# Refining a Two-Helix Minibinder Against a DUF1932 Domain Protein

The target is a DUF1932 domain-containing protein from Nostocales; the sequence shown may be only one domain of it.

Target sequence: MLDEELWNEVSTSQPALASILTRSIASMTPKAHRWIGEMEEIAETFKELGLSEHIFHGAADVYRLVEQTSLGKETSQECNRDRPLKDIIATLFQEDISNNL

Starting binder sequence: SRERLRKRLRRRRDRVTEVFFIAFSAQRERQGSGRPPGEVPRRRREFLSGVRALQAEIDAAIRILER

Folding the sequences together gives this model.
Amino acid sequence: MLDEELWNEVSTSQPALASILTRSIASMTPKAHRWIGEMEEIAETFKELGLSEHIFHGAADVYRLVEQTSLGKETSQECNRDRPLKDIIATLFQEDISNNL
Amino acid sequence: SRERLRKRLRRRRDRVTEVFFIAFSAQRERQGSGRPPGEVPRRRREFLSGVRALQAEIDAAIRILER
Repeated sequence: MLDEELWNEVSTSQPALASILTRSIASMTPKAHRWIGEMEEIAETFKELGLSEHIFHGAADVYRLVEQTSLGKETSQECNRDRPLKDIIATLFQEDISNNL
Repeated sequence: SRERLRKRLRRRRDRVTEVFFIAFSAQRERQGSGRPPGEVPRRRREFLSGVRALQAEIDAAIRILER
């Protein structure tokens, strides 16, 4: 579930970041399958540069999770880009728990 | 090419931030009432510090590719 106290603090102190997160996450879910490969390729780049690649492997895992949810299975036409961030996170968290049980 | 990789990293900086937020928000820990004093300010600092660190790593990769 979305940590609303944390989100309120971020929204107040970092309004530009909060706007970016709301917009990007709301439109990302039907496209999650494409970001899996993108994160893996960035991980390879970081490894070749002698930098840690582990965060990008973790990022790919997050997109794999999103892809498996009902939001990740929508077409772009089905995607409601005005979904509140709270509802998006609630859906991802609820379906993640079900998939891991 | 190095120039192509550099442009790609610049375009994807926002992907890193959004993934970090999703992972941070989807942690298994309890959220909401009953939390210890100072937990929310601490989590805010951890989140923002994490975002800055990730962006700095991407910027470091870009600088290496510029050499």

The site is mostly helical. Nonpolar target residues such as W7, L21, I25, I55, V62 and F93 form its greasy surface, and acidic ones, including D3, E5, E9, E38, E41 and D96, are spread among them. The binder covers it with two helices joined by a loop. In the starting design, binder F21 (helix 1) lay against target W7, L21, I25 and L85, while binder R8 and R12 paired with acidic target residues.

All structures and outcomes here were computed, not measured, so whether any of these designs really binds is unknown. Each trial changed the parent sequence, meaning the best design so far.

## Trial 1: F21Y, A23H, A26L and R43E

The first trial combined four replacements, F21Y, A23H and A26L in helix 1 and R43E in helix 2. Predicted binding was improved, and all four were carried into the parent sequence. Y21 kept its contacts with target W7, L21, I25 and L85 and added L6 and I89. L26 reached target L65, L92 and F93, where A26 had only grazed F93. H23 changed little, and E43 gave up R43's salt bridge with target D3. The larger nonpolar side chain at 26 probably suited its greasy surroundings, but the trial cannot divide the credit among the four.

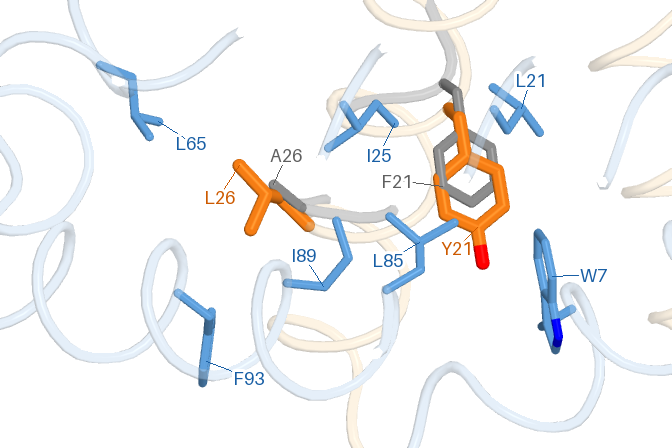
Close-up of F21Y and A26L near target W7, L21, I25, L65, L85, I89 and F93, with old side chains gray, new ones orange and target residues blue. In every panel, a dashed line is a polar contact in that particular model; a bond that most other predictions lack is treated as absent in the text.

## Trial 2: R8N, V19S, R28A and L54Y

This trial made the replacements R8N, V19S and R28A in helix 1 and L54Y in helix 2. Predicted binding was reduced, so the parent sequence stayed as it was. R8 had formed a salt bridge with target E41, and R28 had formed one with target E5 plus a hydrogen bond to the backbone of L2; N8 and A28 held no steady contact. S19 still met target A59, V62 and Y63, and Y54 still met I55 and F56. Losing two positive charges beside acidic residues is a likely factor, though the four changes were not separated.

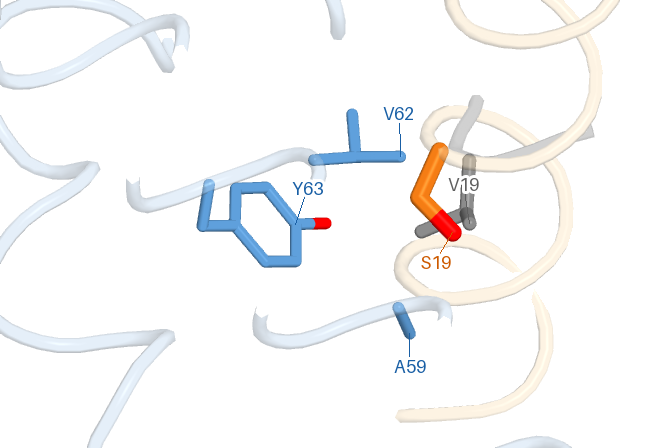
Close-up of V19S beside target A59, V62 and Y63.

## Trial 3: D14G, R15F, Y21G and G32K

Three helix 1 replacements, D14G, R15F and Y21G, were joined by G32K in the loop. Computed binding went down, and none was kept. Y21 had touched six target residues, L6, W7, L21, I25, L85 and I89; G21 only skimmed L21 and I25. F15 exchanged a contact with target S24 for M39 and Y63, while positions 14 and 32 had little to lose. The missing bulk at 21 may have mattered most, but the group leaves that unproven.

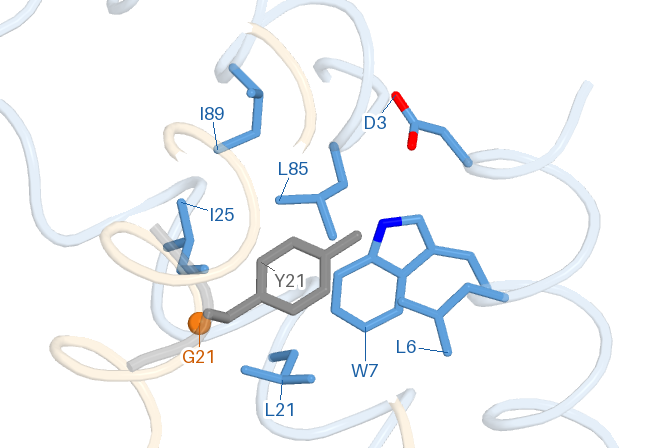
Close-up of Y21G with target D3, L6, W7, L21, I25, L85 and I89.

## Trial 4: A61M

A single replacement, A61M, was made in helix 2. Predicted binding was strongly reduced, and the parent sequence kept A61. The small alanine had rested against target F46. M61 kept that contact and added T45 and L49, so a count of neighbors would have suggested the opposite result. Elsewhere, binder R8 lost its contact with target I42, and R28 lost its hydrogen bond to the backbone of L2. Perhaps the longer side chain was too large for this spot.

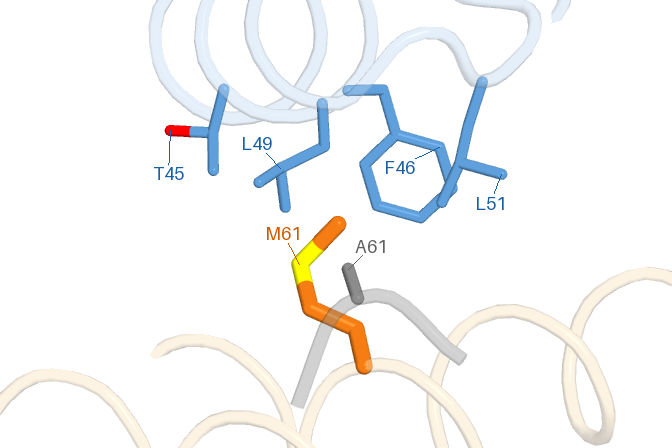
Close-up of A61M around target T45, F46, L49 and L51.

## Trial 5: V19I and L54D

Here V19I in helix 1 was paired with L54D in helix 2. Computed binding dropped sharply, leaving the parent sequence unchanged. V19 had sat against target A59, V62 and Y63, and L54 against I55 and F56. The model did not place this variant reliably, so its new contacts cannot be read. A negative charge at 54, facing nonpolar target residues, is a plausible cause, but V19I was not tested apart from it.

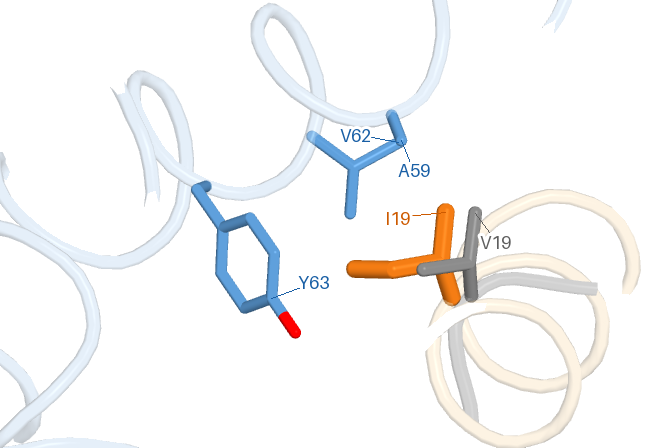
Close-up of V19I and target A59, V62 and Y63.

## Trial 6: R15E, E18F, L26F and E57I

The replacements were R15E, E18F and L26F in helix 1 and E57I in helix 2. Predicted binding fell by a large margin, and all four were dropped. In the parent sequence, E18 hydrogen-bonded to target S24 and Y63, L26 lay on L65, L92 and F93, R15 met S24, and E57 made only slight contact with F46 and L51. The variant's position was too uncertain to say what replaced these contacts. Phenylalanine's side chain cannot form E18's hydrogen bonds, which may have contributed.

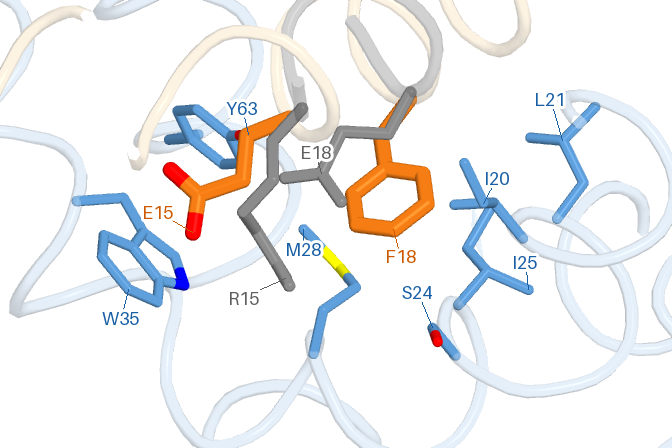
Close-up of R15E and E18F near target I20, L21, S24, I25, M28, W35 and Y63.

## Trial 7: R12M and A61R

R12M in helix 1 was combined with A61R in helix 2. Predicted binding was reduced, and neither replacement was carried forward. R12 had formed a salt bridge with target E38 and a hydrogen bond to Y63. M12 lost both, keeping M39 and I42 and gaining F56. Binder R11 picked up a salt bridge with E38, which did not rescue the score. R61 still touched target F46 and added L51. The lost charge at 12 is a reasonable suspect, with the larger side chain at 61 another.

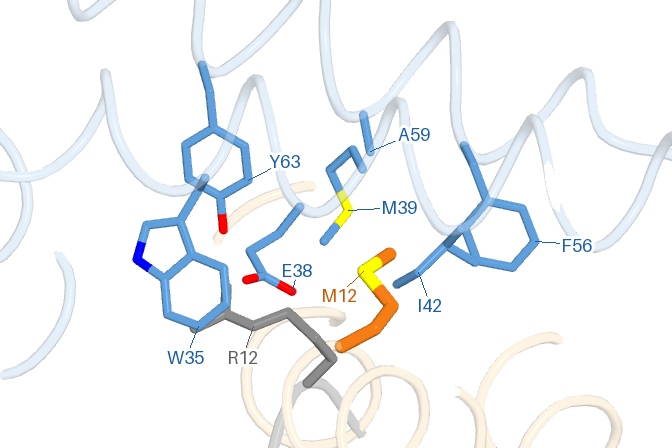
Close-up of R12M among target W35, E38, M39, I42, F56, A59 and Y63.

## Trial 8: I22L and R28Y

This pair, I22L and R28Y, fell entirely within helix 1. Computed binding went down, so the parent sequence stood. L22 held on to target I25 and V62 but lost L92. Y28 touched target L2 but no longer had R28's salt bridge with E5 or its contact with L6. Tyrosine carries no positive charge to answer E5, which may explain part of the drop; the share due to I22L is unknown.

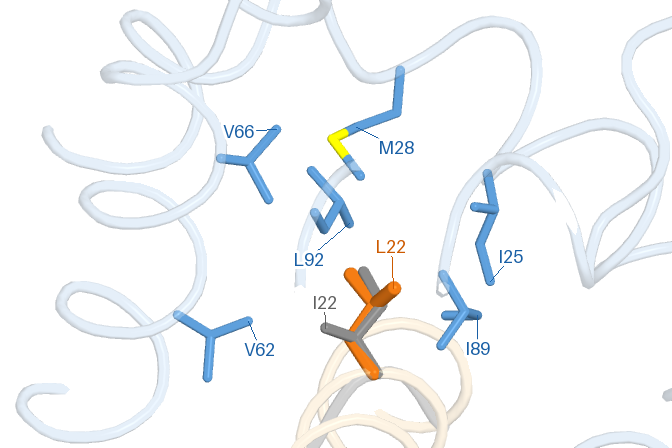
Close-up of I22L with target I25, M28, V62, V66, I89 and L92.

## Trial 9: E18A and F24H

Two helix 1 replacements, E18A and F24H, were made together. Predicted binding was much reduced, and both were set aside. E18 had hydrogen-bonded to target S24 and Y63 and lain against I25 and M28, whereas F24 had only a light contact with L6. No dependable placement emerged for the variant. Since alanine's side chain is small and cannot hydrogen-bond, the change at 18 is the likelier source of trouble, though this pair cannot confirm it.

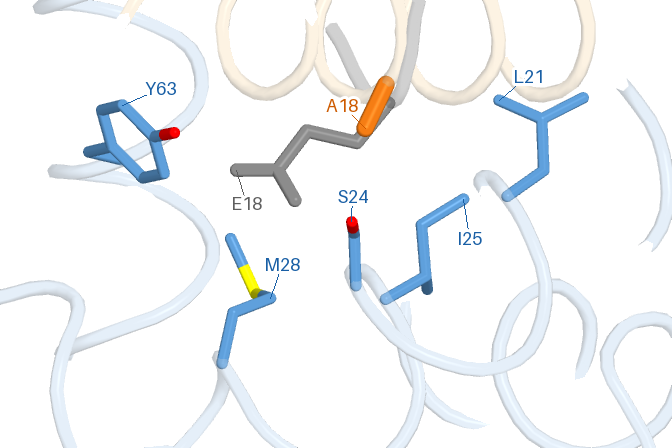
Close-up of E18A around target L21, S24, I25, M28 and Y63.

## Trial 10: E18R and F20L

E18R and F20L, both in helix 1, came next. Predicted binding was again reduced, and the parent sequence kept E18 and F20. R18 still touched target S24 and I25, but the hydrogen bonds to S24 and Y63 were gone. L20 retained F20's contact with target I55. Nearby, binder R15 gained a salt bridge with E38, while R8 lost its contacts with E38 and I42. Reversing the charge at 18 probably did not suit this spot, although F20L may share the blame.

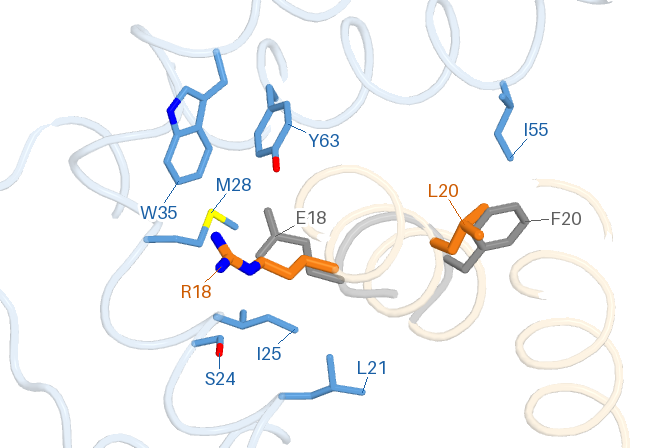
Close-up of E18R and F20L near target L21, S24, I25, M28, W35, I55 and Y63.

## Trial 11: F20L, G32Q, F47M and L48M

Four replacements were tried together: F20L in helix 1, G32Q in the loop, and F47M and L48M in helix 2. Computed binding went far down, and none entered the parent sequence. F20 had met target I55, F47 had met V10 and L17, and L48 had met Q14; G32 had little contact. The model gave no trustworthy position for the variant. Losing two aromatic side chains from a greasy interface may have hurt, but the contacts cannot show which replacement did most.

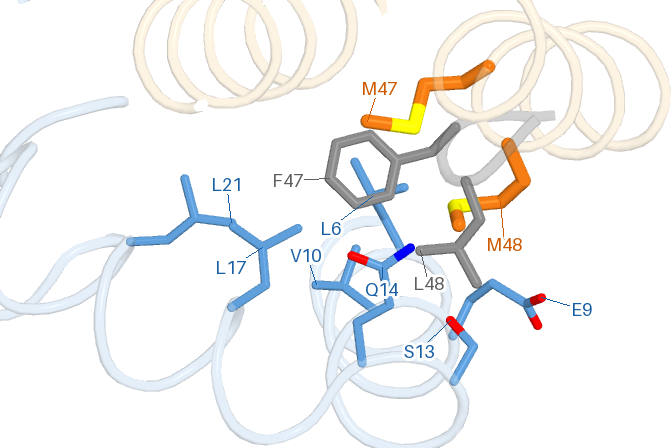
Close-up of F47M and L48M beside target L6, E9, V10, S13, Q14, L17 and L21.

## Trial 12: F20W, R28K, R30E and E57D

F20W, R28K and R30E altered helix 1, and E57D altered helix 2. Predicted binding was heavily reduced, and the parent sequence was retained. R30 had formed a salt bridge with target D96 and touched F93, and R28 had formed one with E5. The variant's own contacts could not be read with confidence. R30E would set a negative charge near a negative residue, a likely penalty, yet three other changes came with it.

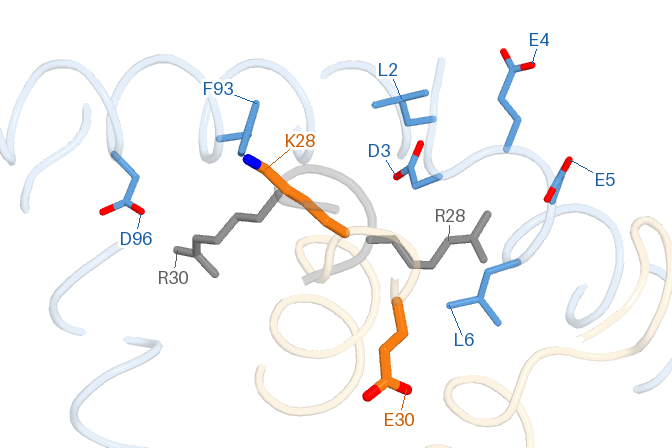
Close-up of R28K and R30E, with the variant laid onto the earlier design's pose, near target L2, D3, E4, E5, L6, F93 and D96.

## Trial 13: V19M and F20E

Neighboring positions in helix 1 were changed by V19M and F20E. Computed binding went down, and V19 and F20 remained. M19 kept target A59, V62 and Y63 and added M28, while E20 still touched I55. The contacts at these two positions therefore looked preserved. What changed was their character: a charged side chain now faced nonpolar I55, which may have been costly. V19M cannot be judged alone.

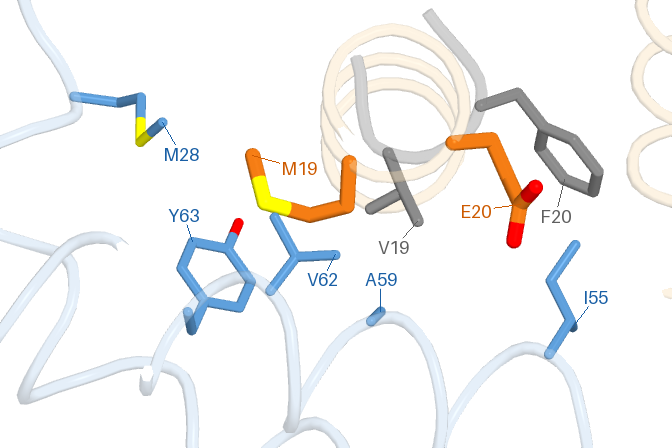
Close-up of V19M and F20E with target M28, I55, A59, V62 and Y63.

## Trial 14: I22L and E57W

I22L in helix 1 was joined by E57W in helix 2. Predicted binding was greatly reduced, and the parent sequence was left alone. I22 had touched target I25, V62 and L92, and E57 had made only faint contact with F46 and L51. With the variant poorly placed by the model, the earlier contacts do not explain so large a fall. Tryptophan's much greater size at 57 is one possibility.

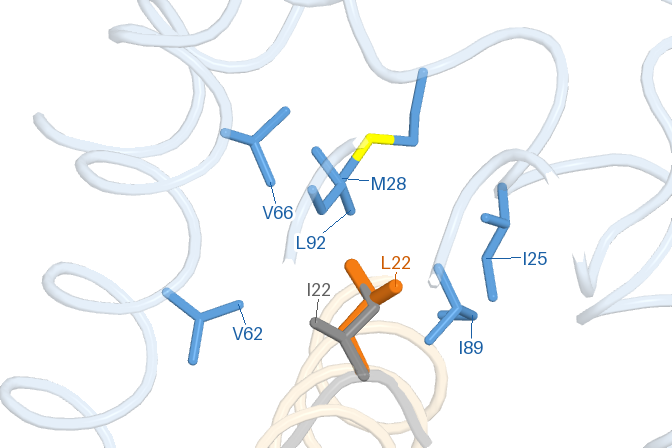
Close-up of I22L near target I25, M28, V62, V66, I89 and L92.

## Trial 15: V16T

This trial made one replacement, V16T in helix 1. Predicted binding was improved, and T16 joined the parent sequence. V16 had held no steady target contact; T16 lightly touched target M39, A59 and Y63. Meanwhile binder R12 lost its salt bridge with E38, and T17 and I22 each lost a contact. The gain is assigned to V16T because it was made alone, but these small, mixed shifts do not really explain it.

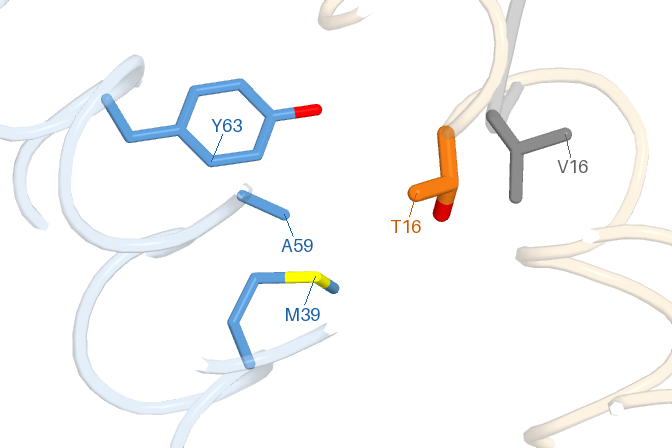
Close-up of V16T and target M39, A59 and Y63.

## Trial 16: R15P and R44M

R15P in helix 1 was paired with R44M in helix 2. Predicted binding was improved by a large margin, and both replacements were carried forward. R44 had touched target E9 and formed a salt bridge with it. M44 gave up that charge pairing but stayed against E9 and added V10 and Q14. P15 only brushed S24 and Y63. A nonpolar side chain beside V10 may have outweighed the lost salt bridge, but the pair was never split, so the role of R15P remains open.

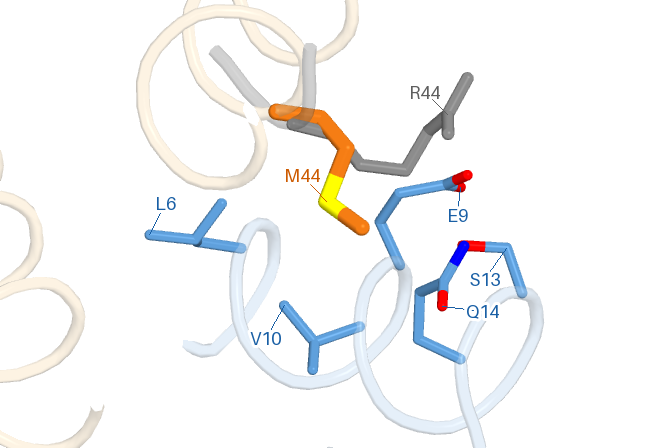
Close-up of R44M with target L6, E9, V10, S13 and Q14.

## Trial 17: R12M

R12M returned, this time alone, in the updated parent sequence. Computed binding fell steeply, and R12 was kept. R12 had touched target W35, E38 and I42 and hydrogen-bonded to Y63. M12 stayed near W35 and I42 and added M39, but lost E38 and the hydrogen bond. Nonpolar contact apparently could not replace a charged, hydrogen-bonding side chain here.

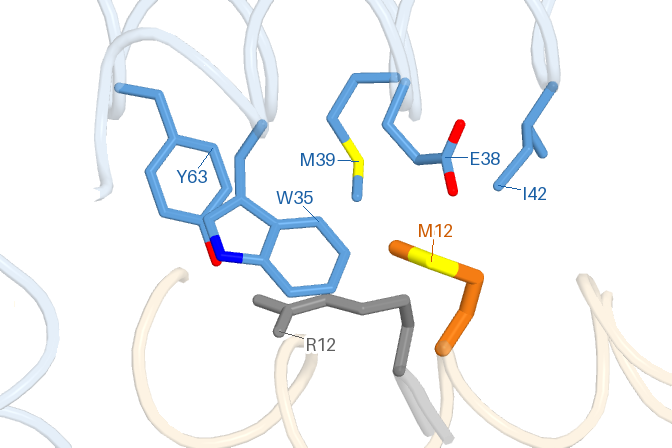
Close-up of R12M near target W35, E38, M39, I42 and Y63.

## The final design

The best design by prediction was the parent sequence from trial 16. It carries F21Y, A23H, A26L, R43E, V16T, R15P and R44M, and its predicted binding is far better than the starting design's.

Final binder sequence: SRERLRKRLRRRRDPTTEVFYIHFSLQRERQGSGRPPGEVPREMREFLSGVRALQAEIDAAIRILER

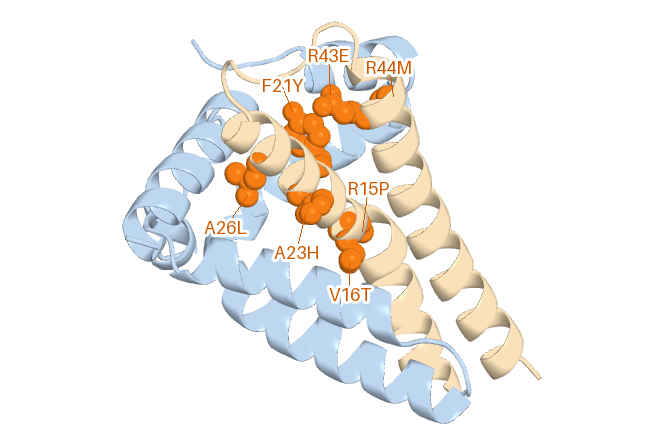
The whole final complex, with the target pale blue, the binder pale orange and side chains that differ from the start shown as orange spheres.

## What this target wants from a binder

The predictions favor a nonpolar core along helix 1. Y21 should stay large and aromatic against target W7, L21 and L85, and L26 should stay nonpolar against L65, L92 and F93. V19, F20 and I22 are best left alone: every group that changed them scored worse, even when contacts survived, though none was tested singly.

Around that core, positive charge belongs where the target is acidic. R12 has the clearest support, since replacing it alone brought a large predicted loss. R8, R28 and R30 face E38 and E41, D3 and E5, and D96 respectively; changing them always accompanied a worse result, but never in isolation. E18 is the useful exception, an acidic residue hydrogen-bonding to S24 and Y63. Alanine, phenylalanine and arginine there all appeared in losing groups.

In helix 2, the predictions favor a small residue at 61, and nonpolar ones at 44, 47 and 54. Only the case at 61 rests on a single replacement. Threonine at 16 is favored too, for reasons the contacts leave unclear.

Avoid placing charge against I55 and F56, enlarging A61, or trading R12 for a nonpolar side chain. Nor should every salt bridge be treated as essential: R43E and R44M each gave one up within groups that improved. More contacts did not reliably mean better predicted binding, as A61M showed.